The target is a UspA domain-containing protein from unclassified Alphaproteobacteria.

Target sequence: MTGDVNFPLFMVCIDSQQHESAAISYACQHALASGGRIGLFQTMELDEFQNWATVEDKMKQELREAGEKELWHIAGHIKETYNLIPEFYIEEGMPLDALIRLSAQENLFEIIVSCEKSDLPDYMDVKKVRKLLAPIVFTPEKTI

Starting nanobody, numbered sequentially along the chain: EVQLVESGGGLVQAGGSLRLSCVASGIDIDGTPHAWYRQPPGNERDWVATILDHLVAAADSVKGRFTVSRDNAKNTLYLQMNSLEPEDTATYYCWDHRDKIWGQGTLVTVSS

In silico complex, binder last:
């Protein structure tokens, strides 16, 4: 049964502009071939609002909701094209720190990052990459 | 060409129930993510719930009281609202995540 947490998770690191990227195509094709799951990963960048808990909580909720709105759009495309329903992972902080944590907690099989991602360097810190418990794959613009 | 038309709003007493409908035309709601939002008087639009296939997510403020569902044969999205409170008073909007289209809204007023 696909989608079970016991099946391999292919995590796509999302830039809000990537709903039709090679990274999504790569991950979905491999999830279909293996009976695996798709995760859509995004970080929230929250700075400077730590002393105003109520206001910060509303800002965090608004940022999360904005991110989820785009992820739902992408999920619709994935469902239409691959008949898969992705899981959402919206995390705070630097992406590799979150991915390291997730790789220890989930059956995370592979992390996929598009080479066209605007924040690509944030995924290439060698010291942090060495701590991942799953391989990371960088997809070029076109993958056949 | 794509349109979303909400209906079912009205005046209801606190503790009551109401079911909203959103009829889509120009698209099939099957397999596309659709959502309900609400705008309380004088406030911003707040997310209420989203549905895609069997997957449902809802805001914490409405979990257990509101249920989103759909009828693909009628191309209609529903929002079942139970245990209504005055704070649920708002204009309720349907949102299509694929085409990024809003409906015109339907007003719900919950009296104490």
């Amino acid at each position: 049964m696909t989608g079970d947490v016991n099946f391999p998770l292919f995590m796509v690191c999302i830039d809000s502009q990537q709903h039709e990227s090679a990274a999504i195509s790569y991950a979905c094709q491999h999830a279909l071939a293996s009976g695996g799951r798709i995760g859509l990963f995004q970080t929230m960048e929250l700075d400077e609002f730590q002393n105003w808990a109520t206001v910060e909580d509303k800002m965090k909720q608004e940022l999360r909701e904005a991110g989820e709105k785009e992820l739902w759009h992408i999920a619709g495309h994935i469902k239409e094209t691959y008949n898969l329903i992705p899981e959402f992972y919206i995390e705070e902080g630097m992406p590799l720190d979150a991915l390291i944590r997730l790789s220890a907690q989930e059956n995370l099989f592979e992390i996929i990052v598009s080479c066209e991602k605007s924040d690509l360097p944030d995924y290439m810190d060698v010291k942090k990459v060495r701590k991942l418990l799953a391989p990371i794959v960088f997809t070029p613009e076109k993958t056949i | 060409e794509v349109q979303l038309v909400e209906s079912g709003g009205g005046l209801v007493q606190a503790g009551g129930s109401l079911r909203l409908s959103c009829v889509a035309s120009g698209i099939d709601i099957d397999g596309t993510p659709h959502a309900w939002y609400r705008q309380p008087p004088g406030n911003e639009r707040d997310w209420v719930a989203t549905i895609l296939d069997h997957l449902v997510a809802a805001a914490d403020s409405v979990k257990g009281r509101f249920t989103v569902s759909r009828d693909n044969a009628k191309n209609t999205l529903y929002l079942q609202m139970n245990s209504l409170e005055p704070e649920d008073t708002a204009t309720y909007y349907c949102w299509d995540h694929r085409d990024k289209i809003w409906g015109q809204g339907t007003l719900v007023t919950v009296s104490s």

All structures and outcomes here were computed, not measured, with each effect drawn from a comparison of predicted interfaces.

## Variant 1: L52F/A57V

L52F/A57V ranked lower than the starting design, the first parent. In the binder's CDR2, Leu52 had nestled against the target's helical residues Trp72, Ala75 and Lys79, while Ala57 only grazed Trp72. The variant could not be placed reliably. Either larger side chain may have crowded the helix.

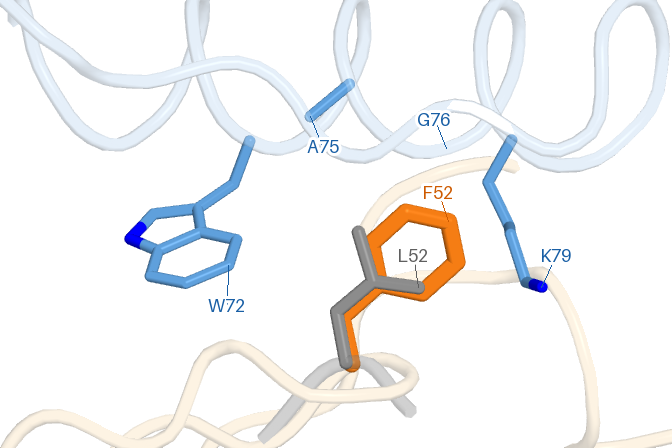
L52F on the parent's pose near target Trp72, Ala75, Gly76 and Lys79, with the old side chain gray, the new one orange and target residues blue. In every panel, a dashed line is a polar contact in that particular model; the description keeps to bonds found in a majority of the models.

## Variant 2: T50V/R98S

T50V/R98S was predicted to impair binding severely. The binder's Thr50, in CDR2, had rested on target Trp72, and its Arg98, in CDR3, had brushed His73 and Glu80. Valine keeps threonine's shape but lacks its hydroxyl, while serine gives up arginine's reach and charge. With no dependable model of the complex, neither could be singled out.

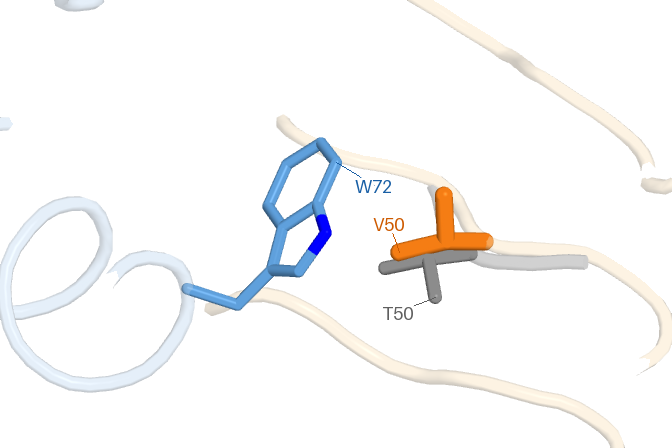
T50V on the parent's pose, beside target Trp72.

## Variant 3: T50M/R98K

The pair T50M/R98K ranked far below the parent and left the binding mode uncertain. Methionine may have been too long for the space Thr50 occupied against target Trp72. Lysine preserved the charge at binder position 98 but not the guanidinium group, which could also have mattered.

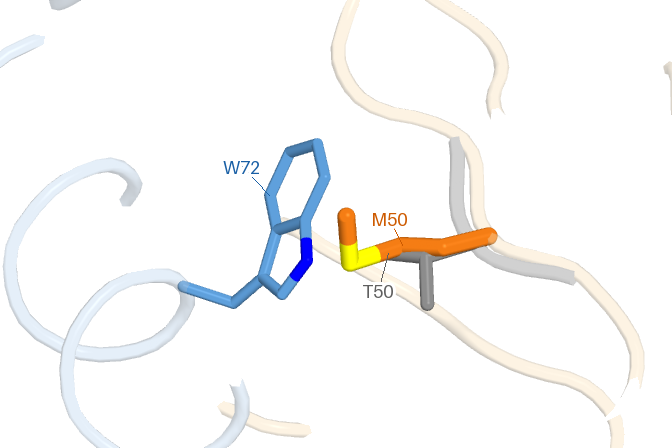
T50M next to target Trp72, overlaid on the parent's pose.

## Variant 4: L55N/R98F

With L55N/R98F, affinity was expected to fall sharply, and no convincing complex emerged. The binder's CDR2 residue Leu55 had lain against target Trp72 and Ile85, a hydrophobic surface that plausibly suits leucine better than a polar amide. Arg98 was replaced too, so the cost could not be apportioned.

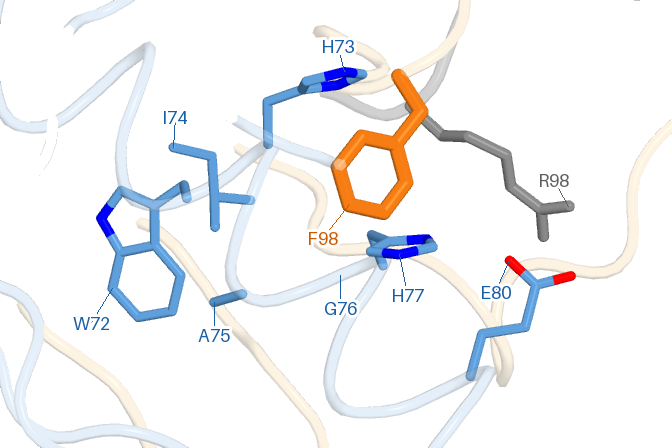
R98F on the parent's pose, near target residues including Trp72, His73 and Glu80.

## Variant 5: D53E/R98K

D53E/R98K ranked much lower, although both substitutions conserved charge. The binder's Asp53, in CDR2, had contacted target Ile85 and formed a salt bridge with Lys79. A longer side chain could have upset that geometry, but the variant's placement was unreliable. Replacing Arg98, common to several of these losses, was another possible cause.

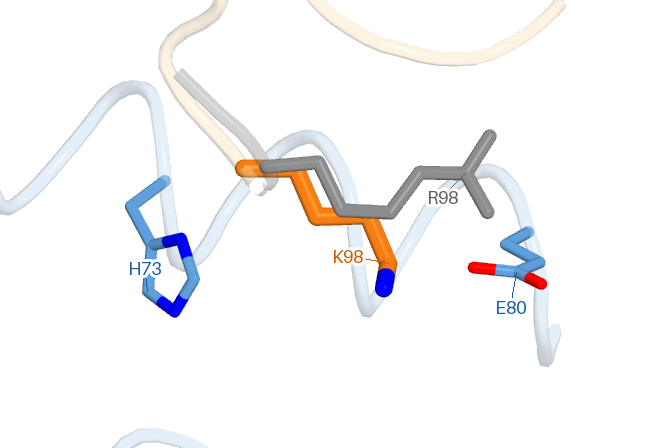
R98K with target His73 and Glu80, superposed on the parent's pose.

## Variant 6: A57R/H97Y

A57R/H97Y was predicted to improve binding and became the parent. Where the binder's Ala57 had hardly reached Trp72, Arg57 lay against target Glu68, Trp72 and the strand residue Phe88, forming a salt bridge with Glu68. Arginine suits such a site, with a long stem for the aromatic rings and a charged tip for the carboxylate.

In CDR3, His97 had contacted target Lys69 and Trp72 and made hydrogen bonds with the Lys69 backbone and, through its own backbone, with His73. Tyr97 kept only the Trp72 packing.

Elsewhere, the binder's Leu52 and His54 picked up target Ile85, and Leu55 picked up Phe88. Its Asp53 stopped packing against Lys79, Trp95 left Lys69, and Lys100 lost a salt bridge with Glu70. The wider CDR2 footprint may have outweighed these losses, though neither substitution was tested alone.

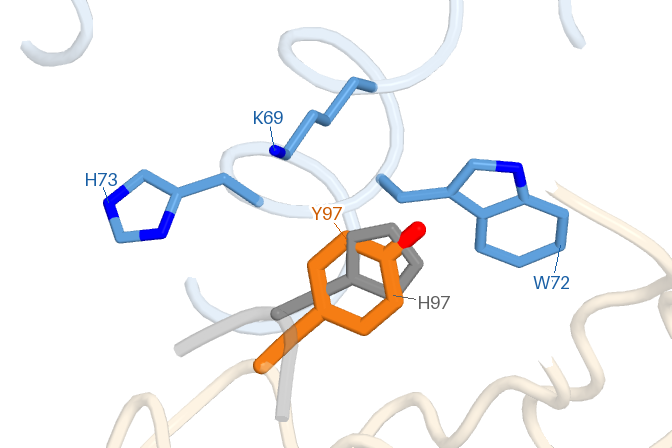
H97Y with target Lys69, Trp72 and His73.

## Variant 7: H54N/L55R

H54N/L55R ranked well below the new parent, with no trustworthy docking. Both binder residues had contacted Ile85 in a target loop, and Leu55 had also covered Trp72 and Phe88. Putting a charge on that nonpolar patch was probably costly, and the smaller Asn54 may have contributed.

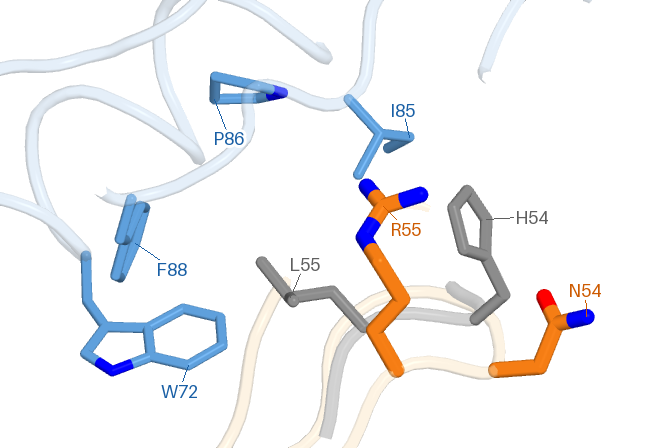
H54N/L55R on the parent's pose, with target Trp72, Ile85, Pro86 and Phe88.

## Variant 8: L52G

L52G was expected to reduce affinity greatly. The binder's Leu52 had sat among target Trp72, Ala75, Lys79 and Ile85, spanning helix and loop. Glycine removes that side chain and loosens the backbone, either of which could explain why no clear pose remained. Together with the earlier phenylalanine variant, this suggested a preference for a side chain of about leucine's size.

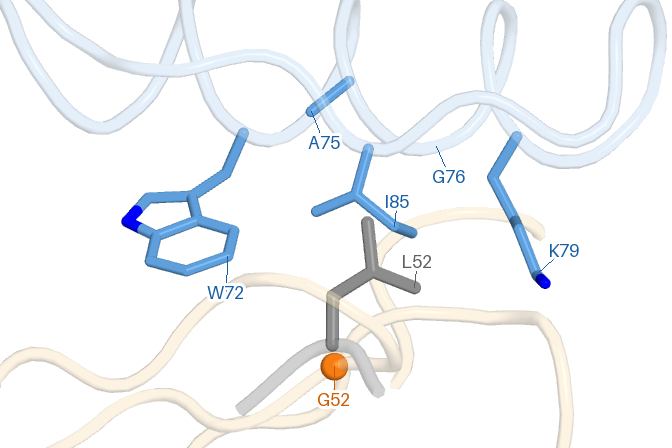
L52G on the parent's pose, facing target Trp72, Ala75, Gly76, Lys79 and Ile85.

## Variant 9: I51L/A59S

For I51L/A59S, the prediction was a major impairment of binding, and the complex was poorly defined. These CDR2 residues had made only glancing contact, Ile51 with target Trp72 and Ala59 with Glu65. That does not explain the loss, although a change in how CDR2 was supported is possible.

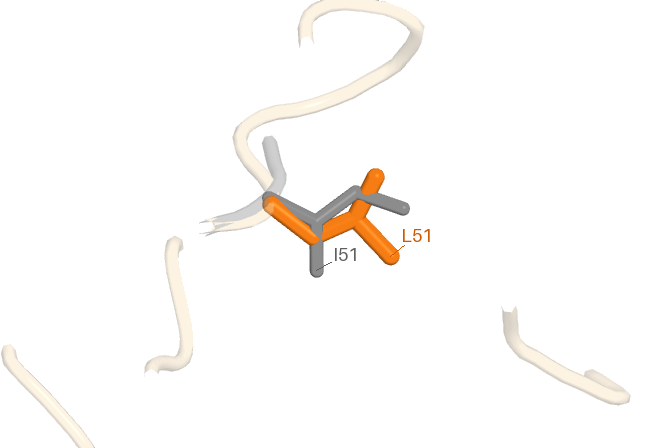
I51L on the parent's pose, with no target residue close enough to be drawn.

## Variant 10: R98N

R98N ranked far lower and gave no reliable binding mode. In this parent, the binder's Arg98 merely skimmed target Glu80, too little contact to account for the result. It may have helped shape CDR3. This single substitution also raised the possibility that losing Arg98 had driven the earlier paired losses.

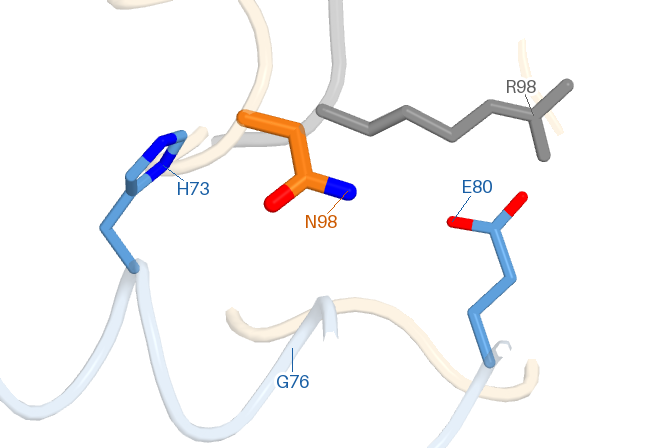
R98N near target His73, Gly76 and Glu80.

## Variant 11: D30E/L55V

A steep drop in affinity was expected for D30E/L55V, whose position on the target was uncertain. The binder's Asp30, in CDR1, had been only marginally in touch with target Lys79. Valine is hydrophobic but may have been too short to cover Trp72, Ile85 and Phe88 as Leu55 had, though Glu30 could share the blame.

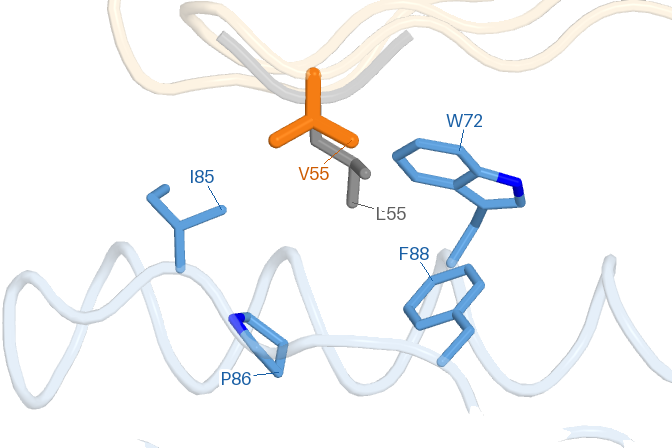
L55V over target Trp72, Ile85, Pro86 and Phe88, in the parent's pose.

## Variant 12: L55K

L55K was predicted to impair binding heavily, and no credible complex was obtained. This isolated binder position 55. Lysine presumably covered the target's Trp72, Ile85 and Phe88 less snugly than branched leucine, while bringing a charge that is costly to bury.

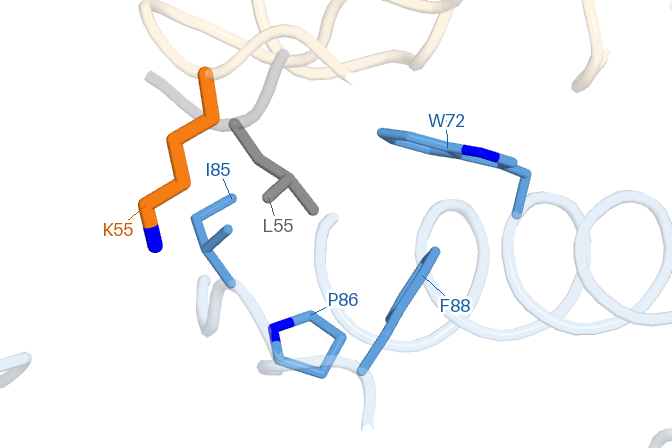
L55K laid onto the parent's pose, beside target Trp72, Ile85, Pro86 and Phe88.

## Variant 13: R98Y

R98Y ranked far beneath the parent, without a well-determined pose. A large aromatic residue thus stood in for the binder's Arg98 no better than asparagine had. The faint contact with target Glu80 again offered little explanation.

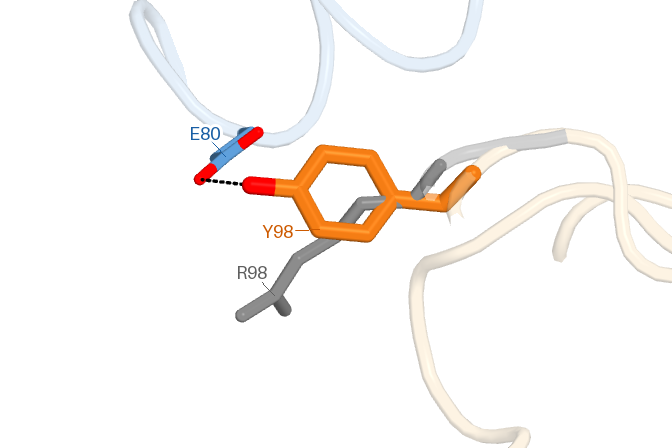
R98Y beside target Glu80.

## Variant 14: K100E

K100E was expected to enhance affinity and was carried forward as the parent. The binder's CDR3 residue Lys100, already without its Glu70 salt bridge, had only skirted target His73, whereas Glu100 packed against it. A carboxylate may be a better neighbour than lysine for that imidazole ring, although no new salt bridge appeared. Elsewhere, binder Asp60 lost contact with target Gln61.

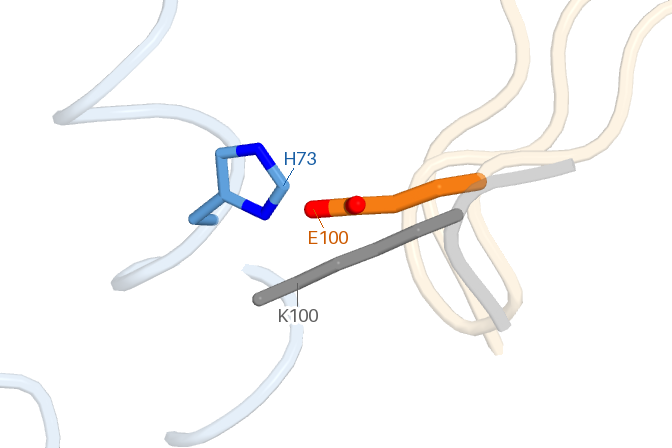
K100E beside target His73.

## Variant 15: L55I/E100D

L55I/E100D ranked much lower and could not be docked with confidence. In the parent, the binder's Leu55 had lain on target Trp72 and Phe88, and Glu100 on His73. Isoleucine branches nearer the backbone and may have fitted the rings poorly, while the shorter aspartate may have fallen short of His73. The two effects could not be separated.

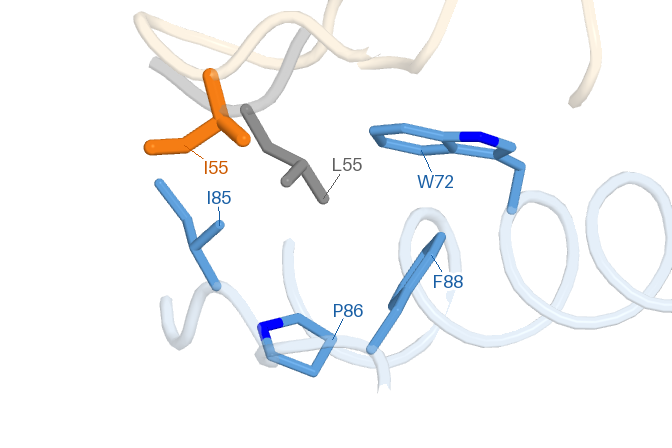
L55I with target Trp72, Ile85, Pro86 and Phe88.

## The final design

The best design combined A57R/H97Y/K100E. It ranked far higher than the start, with a moderately confident predicted interface.

Final sequence: EVQLVESGGGLVQAGGSLRLSCVASGIDIDGTPHAWYRQPPGNERDWVATILDHLVRAADSVKGRFTVSRDNAKNTLYLQMNSLEPEDTATYYCWDYRDEIWGQGTLVTVSS

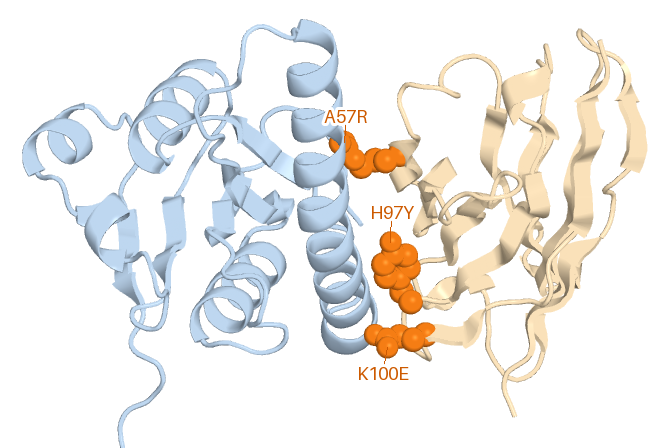
The whole final complex, with the target pale blue, the binder pale orange and side chains differing from the start as orange spheres.

## What the target wants

The predictions favor an interface centered on the target's helical Trp72, surrounded by the binder's Pro33, Thr50, Leu52, Leu55, Arg57 and Tyr97. Binder residues 52 to 54 extend it to target Ile85, and framework Trp47 meets Glu65.

They favor leucine at 52 and 55, and a long, positive side chain at 57 that reaches Phe88 and pairs with Glu68. In CDR3 they favor glutamate over lysine at 100, against His73. Tyrosine at 97 finally contacted Lys69, Trp72 and His73, but its benefit was never separated from that of Arg57.

The predictions argue against stripping the side chain from 52, placing a positive charge at 55, or replacing Arg98, despite its slight contact. Even conservative changes at 50, 51, 53 and 55 warrant caution, though these were tested only in pairs.